Researcher: The target's only cysteine sits in a helix at this site, one turn from a methionine. The protein is a DUF1643 domain-containing protein from Eubacteriales, possibly just one domain of it, and the binder is an antibody Fv.

Target: MSMANTIETNSTVKTTAVFSKNRKDRYLLKAEWDSNKKSFAIIMTFPSSADELTLNQTTMLVSNEAIKNDFGSVSIVNVFSSINNEAPKIDKTNTSIVMRECENADTIIVAYGRNTSHEEEKRTF

Starting Fv: VH: QVQLVQSGAEVKKPGASVKLSCKASGFTSNVYAISWVRQAPGQGLEWMGEIVLQLGTTNYAQKFQGRVTITADTSTSTAYMELSSLRSEDTAVYYCARSLPLIVPEYPPRIRFVLSSWGQGTLVTVSS VL: DIQMTQSPSSLSASVGDKVTITCHASQGISDNLAWYQQKPGKAPKPLIYAADDLMSGVPSRFSGGGSGADYTLTISSLQPEDFATYYCQQYYSLPLTFGQGTKVEIK

A model of the two together, with the target as the first chain:
């Protein structure tokens, strides 16, 4: 079939995940789609099991809000590094990665310790 | 990088008030906190208070409670600090600083702040 | 409030010297400690957070140490640009409090 009345568009997203060796901790989940745009970091409480390929609903919603607001990347970091809040612990590697991502971001959202509803969470993006 | 540009020097008489401004590029999120820190001539640094922009919450050092008011206008990317009932001891350079949220690995988690980017400072002189 | 006490108040040193500054908190602060450098007429610049983690772009000759209530800043080989006043600061609790400063002067 001729494609005379169609257009094809393409995009590339580079995703990065940083885990502990045993993969029980996730320190970072980052997606980048436009290095010429502002960067966005969000701090949550516990990581999910999502990785650089396998997204979950939270990762998808945060990334879509970043795109909608004209950001070029999103970094998802957490207060605790243990996946699915299994055995929360103090982790200095996590502290260093959170600080690095926040230092480098143009915008930082803290999404823990807040009295938030779905409406308030949507509004903070 | 966040850049903070403060308003110019002020000369005030005892009993007056002063309102300083601090304009930030990238001042677009309710997540940032802005702190105000002063430094009297030849002296050290003294934290006065903060505004947590995401929540609109203010926290003041007890020494300044009742005299200091910190506000922000996100539409202009500007924070303000007003200090009333000025005394000669209030003569100082006043800095605004962007607070980076820092994770303290404690349970339950709480927001802590490192003062990452500082404005150039504003000299306020209080004399009769 | 948490009181922060630095030692010494000032020191004289030569380029190439190792310099150590100490900071004592009136209670344990669980590594919630930052170090700042301030040059005359300039705003402070953060060097270290979390007691021993360097801010981005800070030279590796700077290092932090200590735990609990007692912390150190070390400059392993002093350079001409390192002559400044250094402040420690706790962020364990509000109000945020600073040490009184340590002036590092050229000998």
């Amino acid at each position: 079939m001729s494609m005379a009345n169609t257009i094809e568009t393409n995009s590339t997203v580079k995703t990065t995940a940083v885990f502990s060796k045993n993969r029980k901790d996730r320190y970072l989940l980052k997606a980048e789609w436009d290095s010429n745009k502002k960067s966005f970091a969000i701090i949550m409480t516990f990581p999910s099991s999502a990785d650089e390929l396998t997204l979950n609903q939270t990762t998808m919603l945060v990334s879509n809000e970043a795109i909608k607001n004209d950001f070029g990347s999103v970094s998802i970091v957490n207060v605790f590094s243990s996946i699915n809040n299994e055995a929360p612990k103090i982790d200095k590697t996590n502290t260093s990665i959170v600080m690095r991502e926040c230092e480098n971001a143009d915008t930082i959202i803290v999404a823990y310790g807040r009295n938030t509803s779905h409406e308030e969470e949507k509004r903070t993006f | 990088q966040v850049q903070l540009v403060q308003s110019g020097a002020e000369v005030k008489k005892p009993g007056a008030s002063v309102k300083l401004s601090c304009k930030a590029s990238g001042f677009t999120s309710n997540v940032y906190a802005i702190s105000w820190v002063r430094q009297a001539p030849g002296q050290g640094l003294e934290w006065m208070g903060e505004i947590v922009l995401q929540l609109g919450t203010t926290n003041y050092a007890q020494k300044f409670q009742g005299r200091v008011t910190i506000t922000a206008d996100t539409s202009t990317s500007t924070a303000y600090m007003e200090l009333s009932s000025l005394r000669s001891e209030d003569t100082a350079v006043y800095y605004c600083a962007r607070s980076l949220p820092l994770i303290v690995p404690e349970y339950p988690p709480r927001i802590r702040f490192v003062l990452s980017s500082w404005g150039q400072g504003t000299l306020v002189t209080v004399s009769s | 409030d948490i009181q922060m006490t630095q030692s010494p108040s000032s020191l004289s040193a030569s380029v190439g010297d190792k310099v150590t500054i100490t900071c004592h908190a009136s209670q344990g602060i669980s590594d919630n400690l930052a170090w700042y450098q301030q040059k005359p007429g300039k705003a402070p610049k953060p060097l270290i957070y979390a007691a021993d983690d360097l801010m981005s772009g800070v030279p590796s000759r700077f290092s932090g140490g200590g735990s609990g209530a007692d912390y150190t800043l070390t400059i392993s080989s002093l350079q001409p640009e390192d002559f400044a006043t250094y402040y420690c600061q706790q962020y364990y609790s509000l109000p945020l409090t600073f040490g009184q400063g340590t002036k590092v002067e050229i000998k």

Modeller: All structures and outcomes here are computed, and none is measured. HC and LC mark the binder's heavy and light chains, each numbered sequentially. The best design so far is the template.

Researcher: The first round is HC I103V, in CDR-H3. The starting design has no reliable pose to show contacts. Is it a predicted upgrade?

Modeller: Yes, and it becomes the template. HC V103 rests on target V79 and V98. Those hydrophobic neighbours probably suit valine, but without an earlier pose its advantage is unexplained.

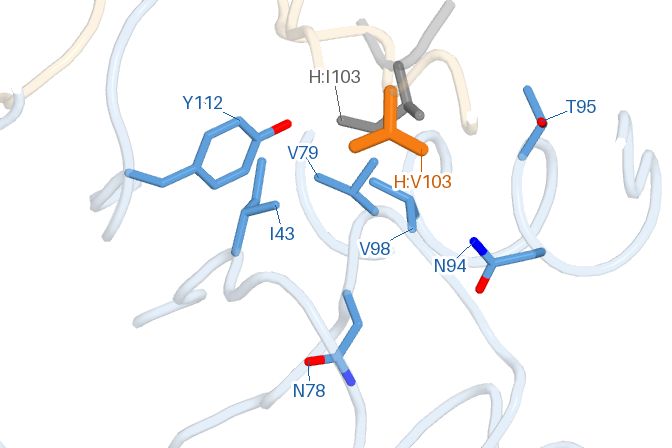
HC I103V near target V79 and V98, with the old side chain gray, the new one orange and target residues blue. Only one of the repeated predictions is pictured each time, with dashes for its possible hydrogen bonds; some don't hold up in repeat predictions, and the text doesn't count them.

Researcher: HC R112, also in CDR-H3, makes no lasting contact. Does R112L leave predicted binding unchanged?

Modeller: No, it goes down, so we keep the arginine. The pose becomes uncertain, and contacts don't explain why.

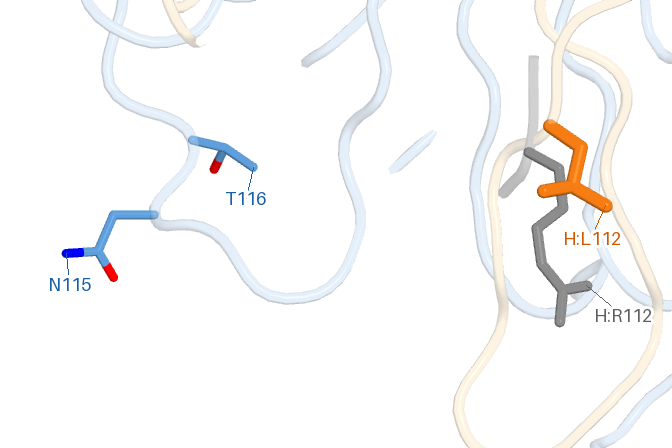
HC R112L near target N115 and T116.

Researcher: HC E106 grazes target F80 and P88, and framework residue LC Y49 lies against target M99. Is HC E106W + LC Y49T predicted to bind more tightly?

Modeller: No, much less tightly, with no dependable pose. Threonine may cover the methionine poorly, though the tryptophan could also be responsible.

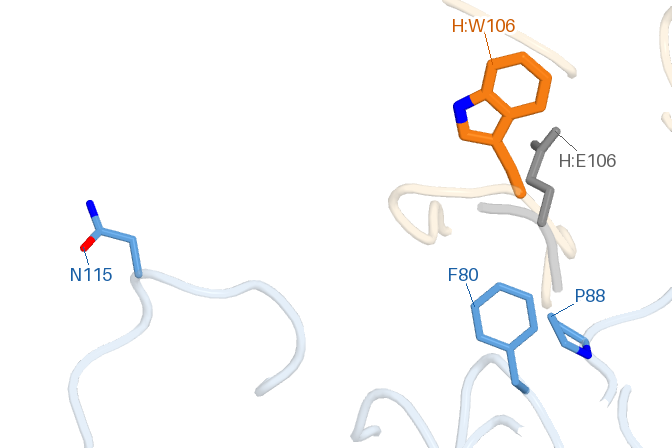
HC E106W near target F80 and P88.

Researcher: HC Y32 in CDR-H1 brushes target I108, and LC D53 in CDR-L2 brushes target K92. Does HC Y32F + LC D53L weaken or strengthen the modelled grip?

Modeller: It strengthens it greatly, and both changes are kept. The pose shifts: HC F32 packs against target I108 and V110, LC L53 against target K92, T95 and S96, and HC T28 reaches target D106. Shedding polar groups probably allows closer packing, but the credit can't be divided.

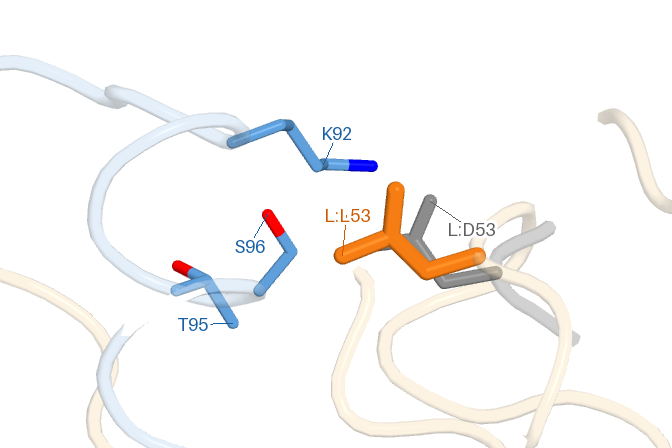
LC D53L beside target K92, T95 and S96.

Researcher: HC T28 now touches and hydrogen-bonds to target D106. Is T28I a predicted upgrade?

Modeller: No, it's a sideways move, so the template stands. Isoleucine holds no steady contact, suggesting that this hydrogen bond contributes little.

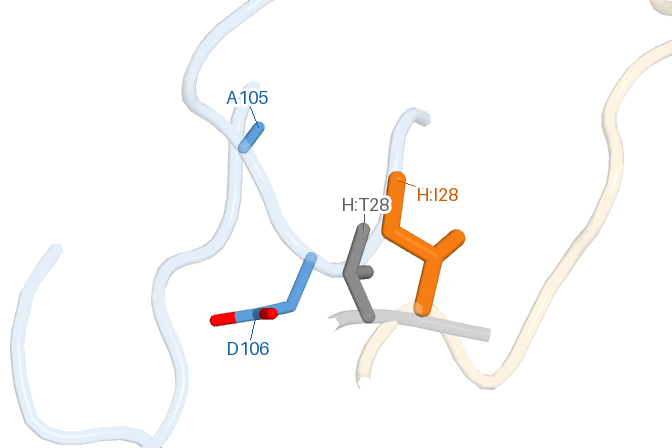
HC T28I near target A105 and D106.

Researcher: HC L100 in CDR-H3 lies on target M99 and E103, and LC S56 just reaches that glutamate. Does HC L100E + LC S56G leave computed binding unchanged?

Modeller: No, it drops sharply, and no clear pose remains. A new carboxylate beside a methionine and another glutamate is a plausible cause, although the glycine may contribute.

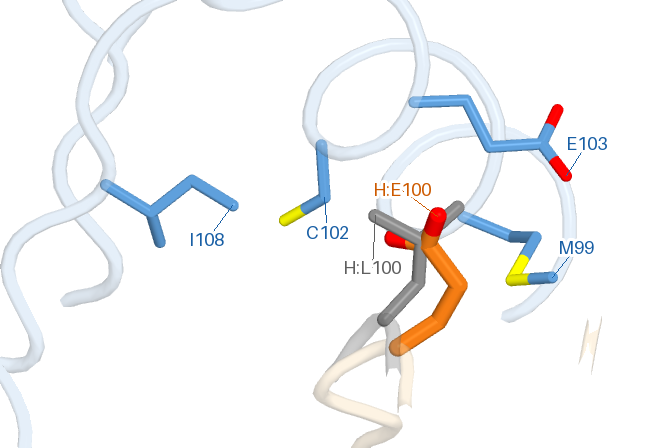
HC L100E near target M99, C102 and E103.

Researcher: HC P109 in CDR-H3 contacts target V79, F80 and Y112, while LC Y49 covers target M99. Should we expect HC P109G + LC Y49Q to bind more tightly?

Modeller: No, far less tightly, without a trustworthy pose. Both changes remove a packing ring, and glycine may also loosen the loop.

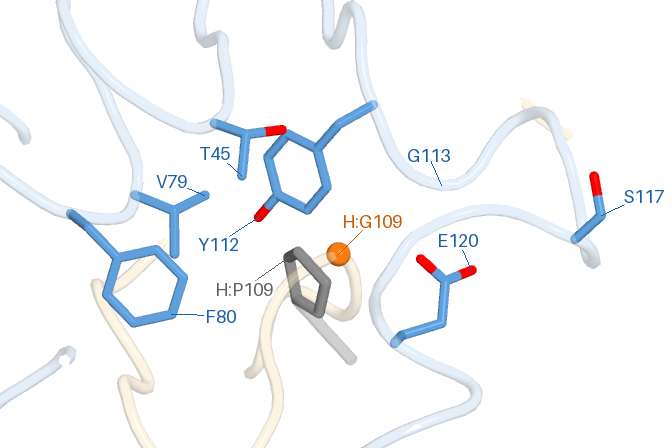
HC P109G near target V79, F80 and Y112.

Researcher: HC L55 in CDR-H2 rests on target F125, and LC L96 in CDR-L3 skims target R123. What does HC L55F + LC L96W do to the predicted grip?

Modeller: It strengthens it, giving a new template. In a shifted pose, HC F55 meets target V110 and G113, LC W96 has no stable target contact, and HC T28 leaves target D106. The phenylalanine may fit that surface better, but an indirect effect of the tryptophan is possible.

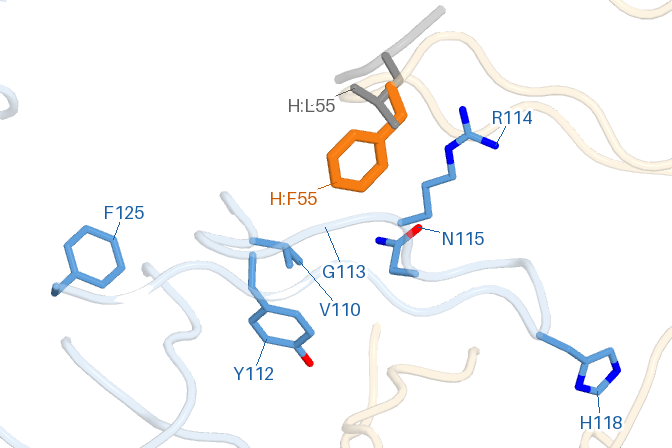
HC L55F among target V110, G113, R114 and F125.

Researcher: Next is HC S29N + N30W + R110M + F113H. HC S29 and N30 make backbone hydrogen bonds with target T107 and D106, respectively. HC R110 grazes target Y112 and H118, and HC F113 has no regular partner. Is this a predicted upgrade?

Modeller: No, it comes out about level and isn't adopted. Both bonds go, HC W30 leans on target T107, HC M110 grazes target Y112, and HC N29 and H113 make no lasting contact. Elsewhere HC F32 loses target I108, while HC P101, V103 and I111 gain contacts, so the effects may cancel.

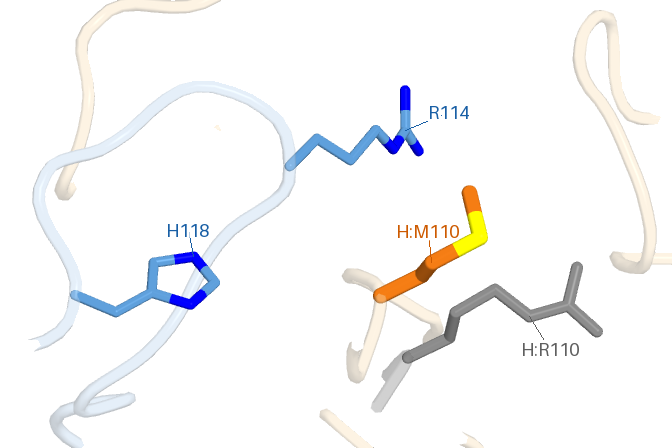
HC R110M near target R114 and H118.

Researcher: Consider HC S29N + V103I + I111L + LC A51V. HC S29 bonds to target T107, HC V103 touches target V79 and V98, HC I111 touches target V110 and Y112, and LC A51 has no steady partner. Is predicted binding unchanged?

Modeller: No, it goes up, and all four carry forward. HC I103 adds target I43 and T95 to valine's contacts, HC L111 keeps target V110, and HC N29 loses the bond. LC V51 brushes target K92, which loses its salt bridge to LC D31, and LC Y49 gains target T95. Isoleucine may fill the hydrophobic patch better now, but valine won earlier, so either context matters or the other changes supply the gain.

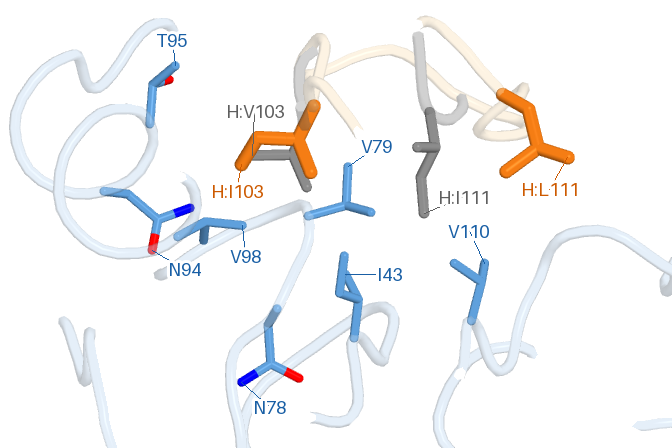
HC V103I + I111L among target I43, V79, T95, V98 and V110.

Researcher: HC R98 lightly touches target C102, E103 and A105, and HC P109 sits on target V79 and Y112. Does HC R98N + P109M bind more tightly in the prediction?

Modeller: No, much less tightly, and the pose is unresolved. Proline's rigidity may matter, as with the glycine variant, but neither replacement comes alone.

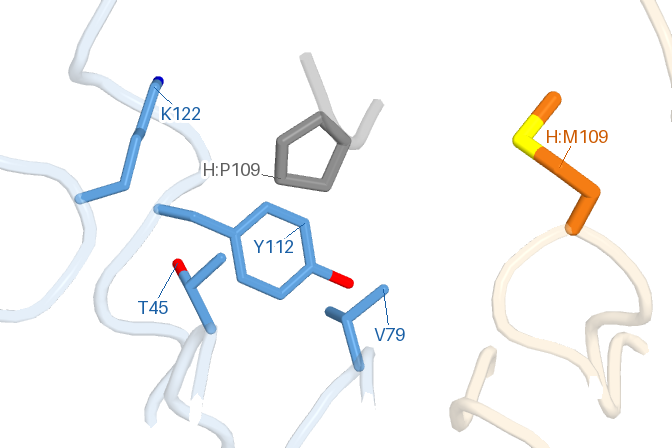
HC P109M overlaid on the earlier pose, near target V79 and Y112.

Researcher: Take HC P101A + Y107N + R110Y + LC Y49K. HC P101 contacts target I43 and I108, HC Y107 contacts target F80, HC R110 skims target Y112, and LC Y49 covers target T95 and M99. Is the expected grip weaker or stronger?

Modeller: Far weaker, with no credible pose. Three packing rings disappear together, which probably strips away too much nonpolar contact.

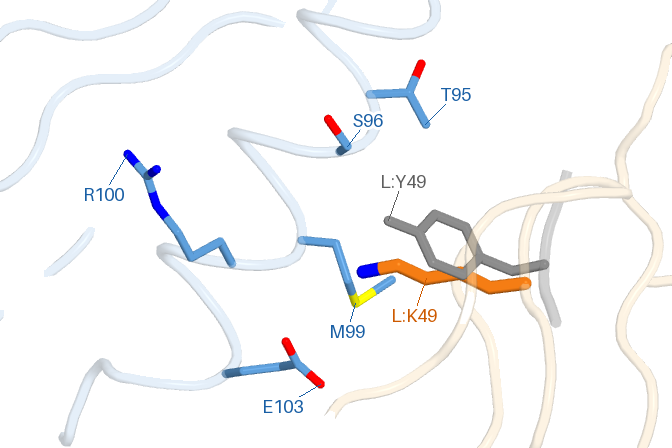
LC Y49K overlaid on the earlier pose, near target T95, M99 and E103.

Researcher: What about HC Q54F + P101W + P109A + L111D? HC Q54 packs on target I109 and V110 and hydrogen-bonds to the latter's backbone. The prolines touch target I43, I108, V79 and Y112, and HC L111 touches target V110. Is it a predicted upgrade?

Modeller: No, a large downgrade, in a different pose. HC D111 hydrogen-bonds to target T95, and the other three hold no contact. Losing both prolines and putting charge on a hydrophobic surface may disrupt the fit.

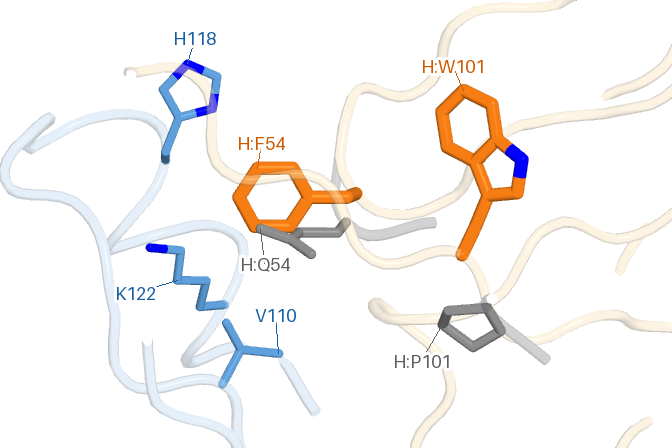
HC Q54F + P101W, with the old binder overlaid on the new pose, near target V110, H118 and K122.

Researcher: HC F32 lies against target I108 and V110, and LC L53 against target K92 and T95. Does reverting them with HC F32Y + LC L53D leave modelled binding unchanged?

Modeller: No, it falls steeply. Tyrosine keeps the same partners, aspartate trades packing for a salt bridge with target K92, and LC S56 loses its hydrogen bond to target E103. The less polar pair again seems to suit this surface, though neither change is isolated.

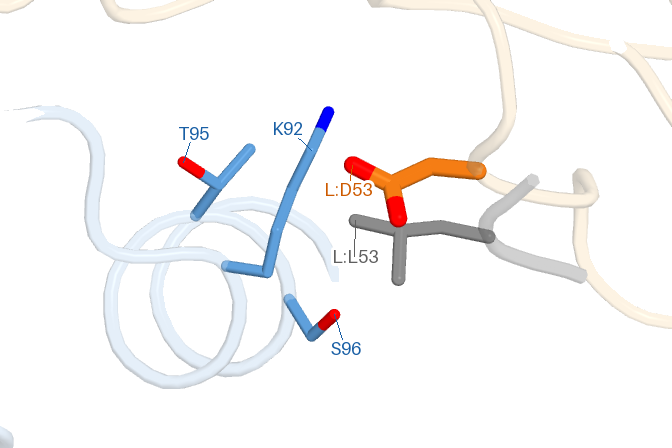
LC L53D beside target K92, T95 and S96.

Researcher: HC R98 grazes target C102, E103 and A105, and HC L102 rests on target M99. Is HC R98K + L102M expected to bind more tightly?

Modeller: No, less tightly. Lysine brushes only target A105, and methionine still meets target M99. HC N30 gains target T107, but HC V114 loses target M99, so even conservative changes may disturb packing along the helix.

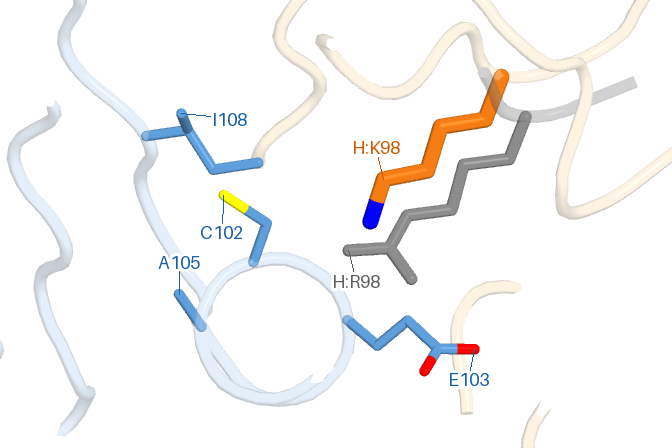
HC R98K near target C102, E103 and A105.

Researcher: HC L100 contacts target M99 and E103, and HC I103 contacts target I43, V79, T95 and V98. Does HC L100I + I103Y weaken or strengthen the predicted grip?

Modeller: It weakens it greatly. HC I100 touches target M99 and C102. HC Y103 keeps target I43 and V79 but swaps the helix for target V110 and Y112, bonding to the latter's backbone. Despite gains elsewhere, HC L111, LC Y49 and LC S56 lose contacts. Tyrosine may be too bulky here, although the other change could share the blame.

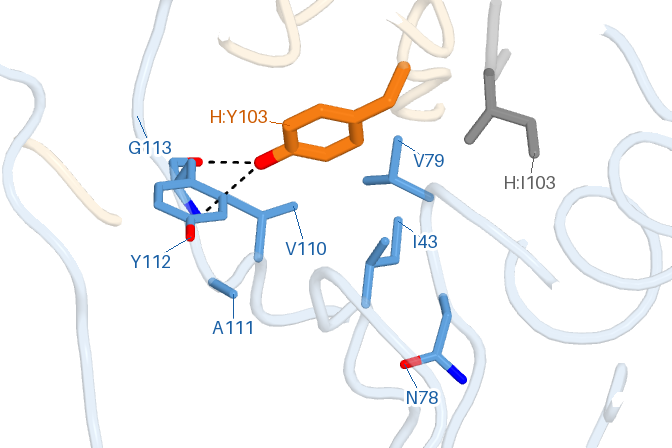
HC I103Y among target I43, V79, V110 and Y112.

Researcher: Which design is best overall?

Modeller: The template from round ten, predicted to bind far better than the start, with a confident interface. It carries HC S29N + Y32F + L55F + I111L and LC A51V + D53L + L96W.

Final Fv: VH: QVQLVQSGAEVKKPGASVKLSCKASGFTNNVFAISWVRQAPGQGLEWMGEIVLQFGTTNYAQKFQGRVTITADTSTSTAYMELSSLRSEDTAVYYCARSLPLIVPEYPPRLRFVLSSWGQGTLVTVSS VL: DIQMTQSPSSLSASVGDKVTITCHASQGISDNLAWYQQKPGKAPKPLIYAVDLLMSGVPSRFSGGGSGADYTLTISSLQPEDFATYYCQQYYSLPWTFGQGTKVEIK

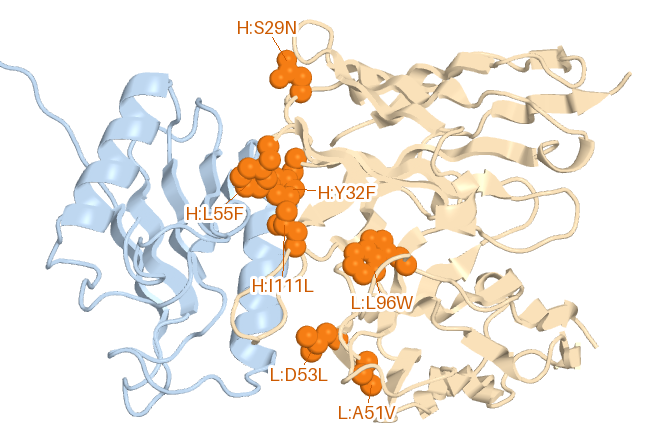
The final complex, with the target pale blue, the binder pale orange and side chains differing from the start as orange spheres.

Researcher: What does this target want from a binder?

Modeller: The predictions favor broad nonpolar packing, led by CDR-H3. HC L100, L102, V114 and the ring of LC Y49 surround target M99. HC position 103 suits a compact branched side chain against target V79 and V98. HC P101, F32 and L111 cover the strand bearing target I108 and V110, while HC P105, Y107 and P109 meet the loops around target F80 and Y112.

The favored design also has HC F55 on target R114 and LC L53 on target K92 and T95. Its polar contacts include HC Q54 to the backbone of target V110, LC D52 to target K92, and LC S56 to target E103.

The predictions disfavor acids at HC 100, HC 111 and LC 53, tyrosine at HC 103, and replacing HC P101, HC P109 or LC Y49, though all these warnings come from combined changes. They also favor keeping HC R98 and R112, despite how little either touches the target.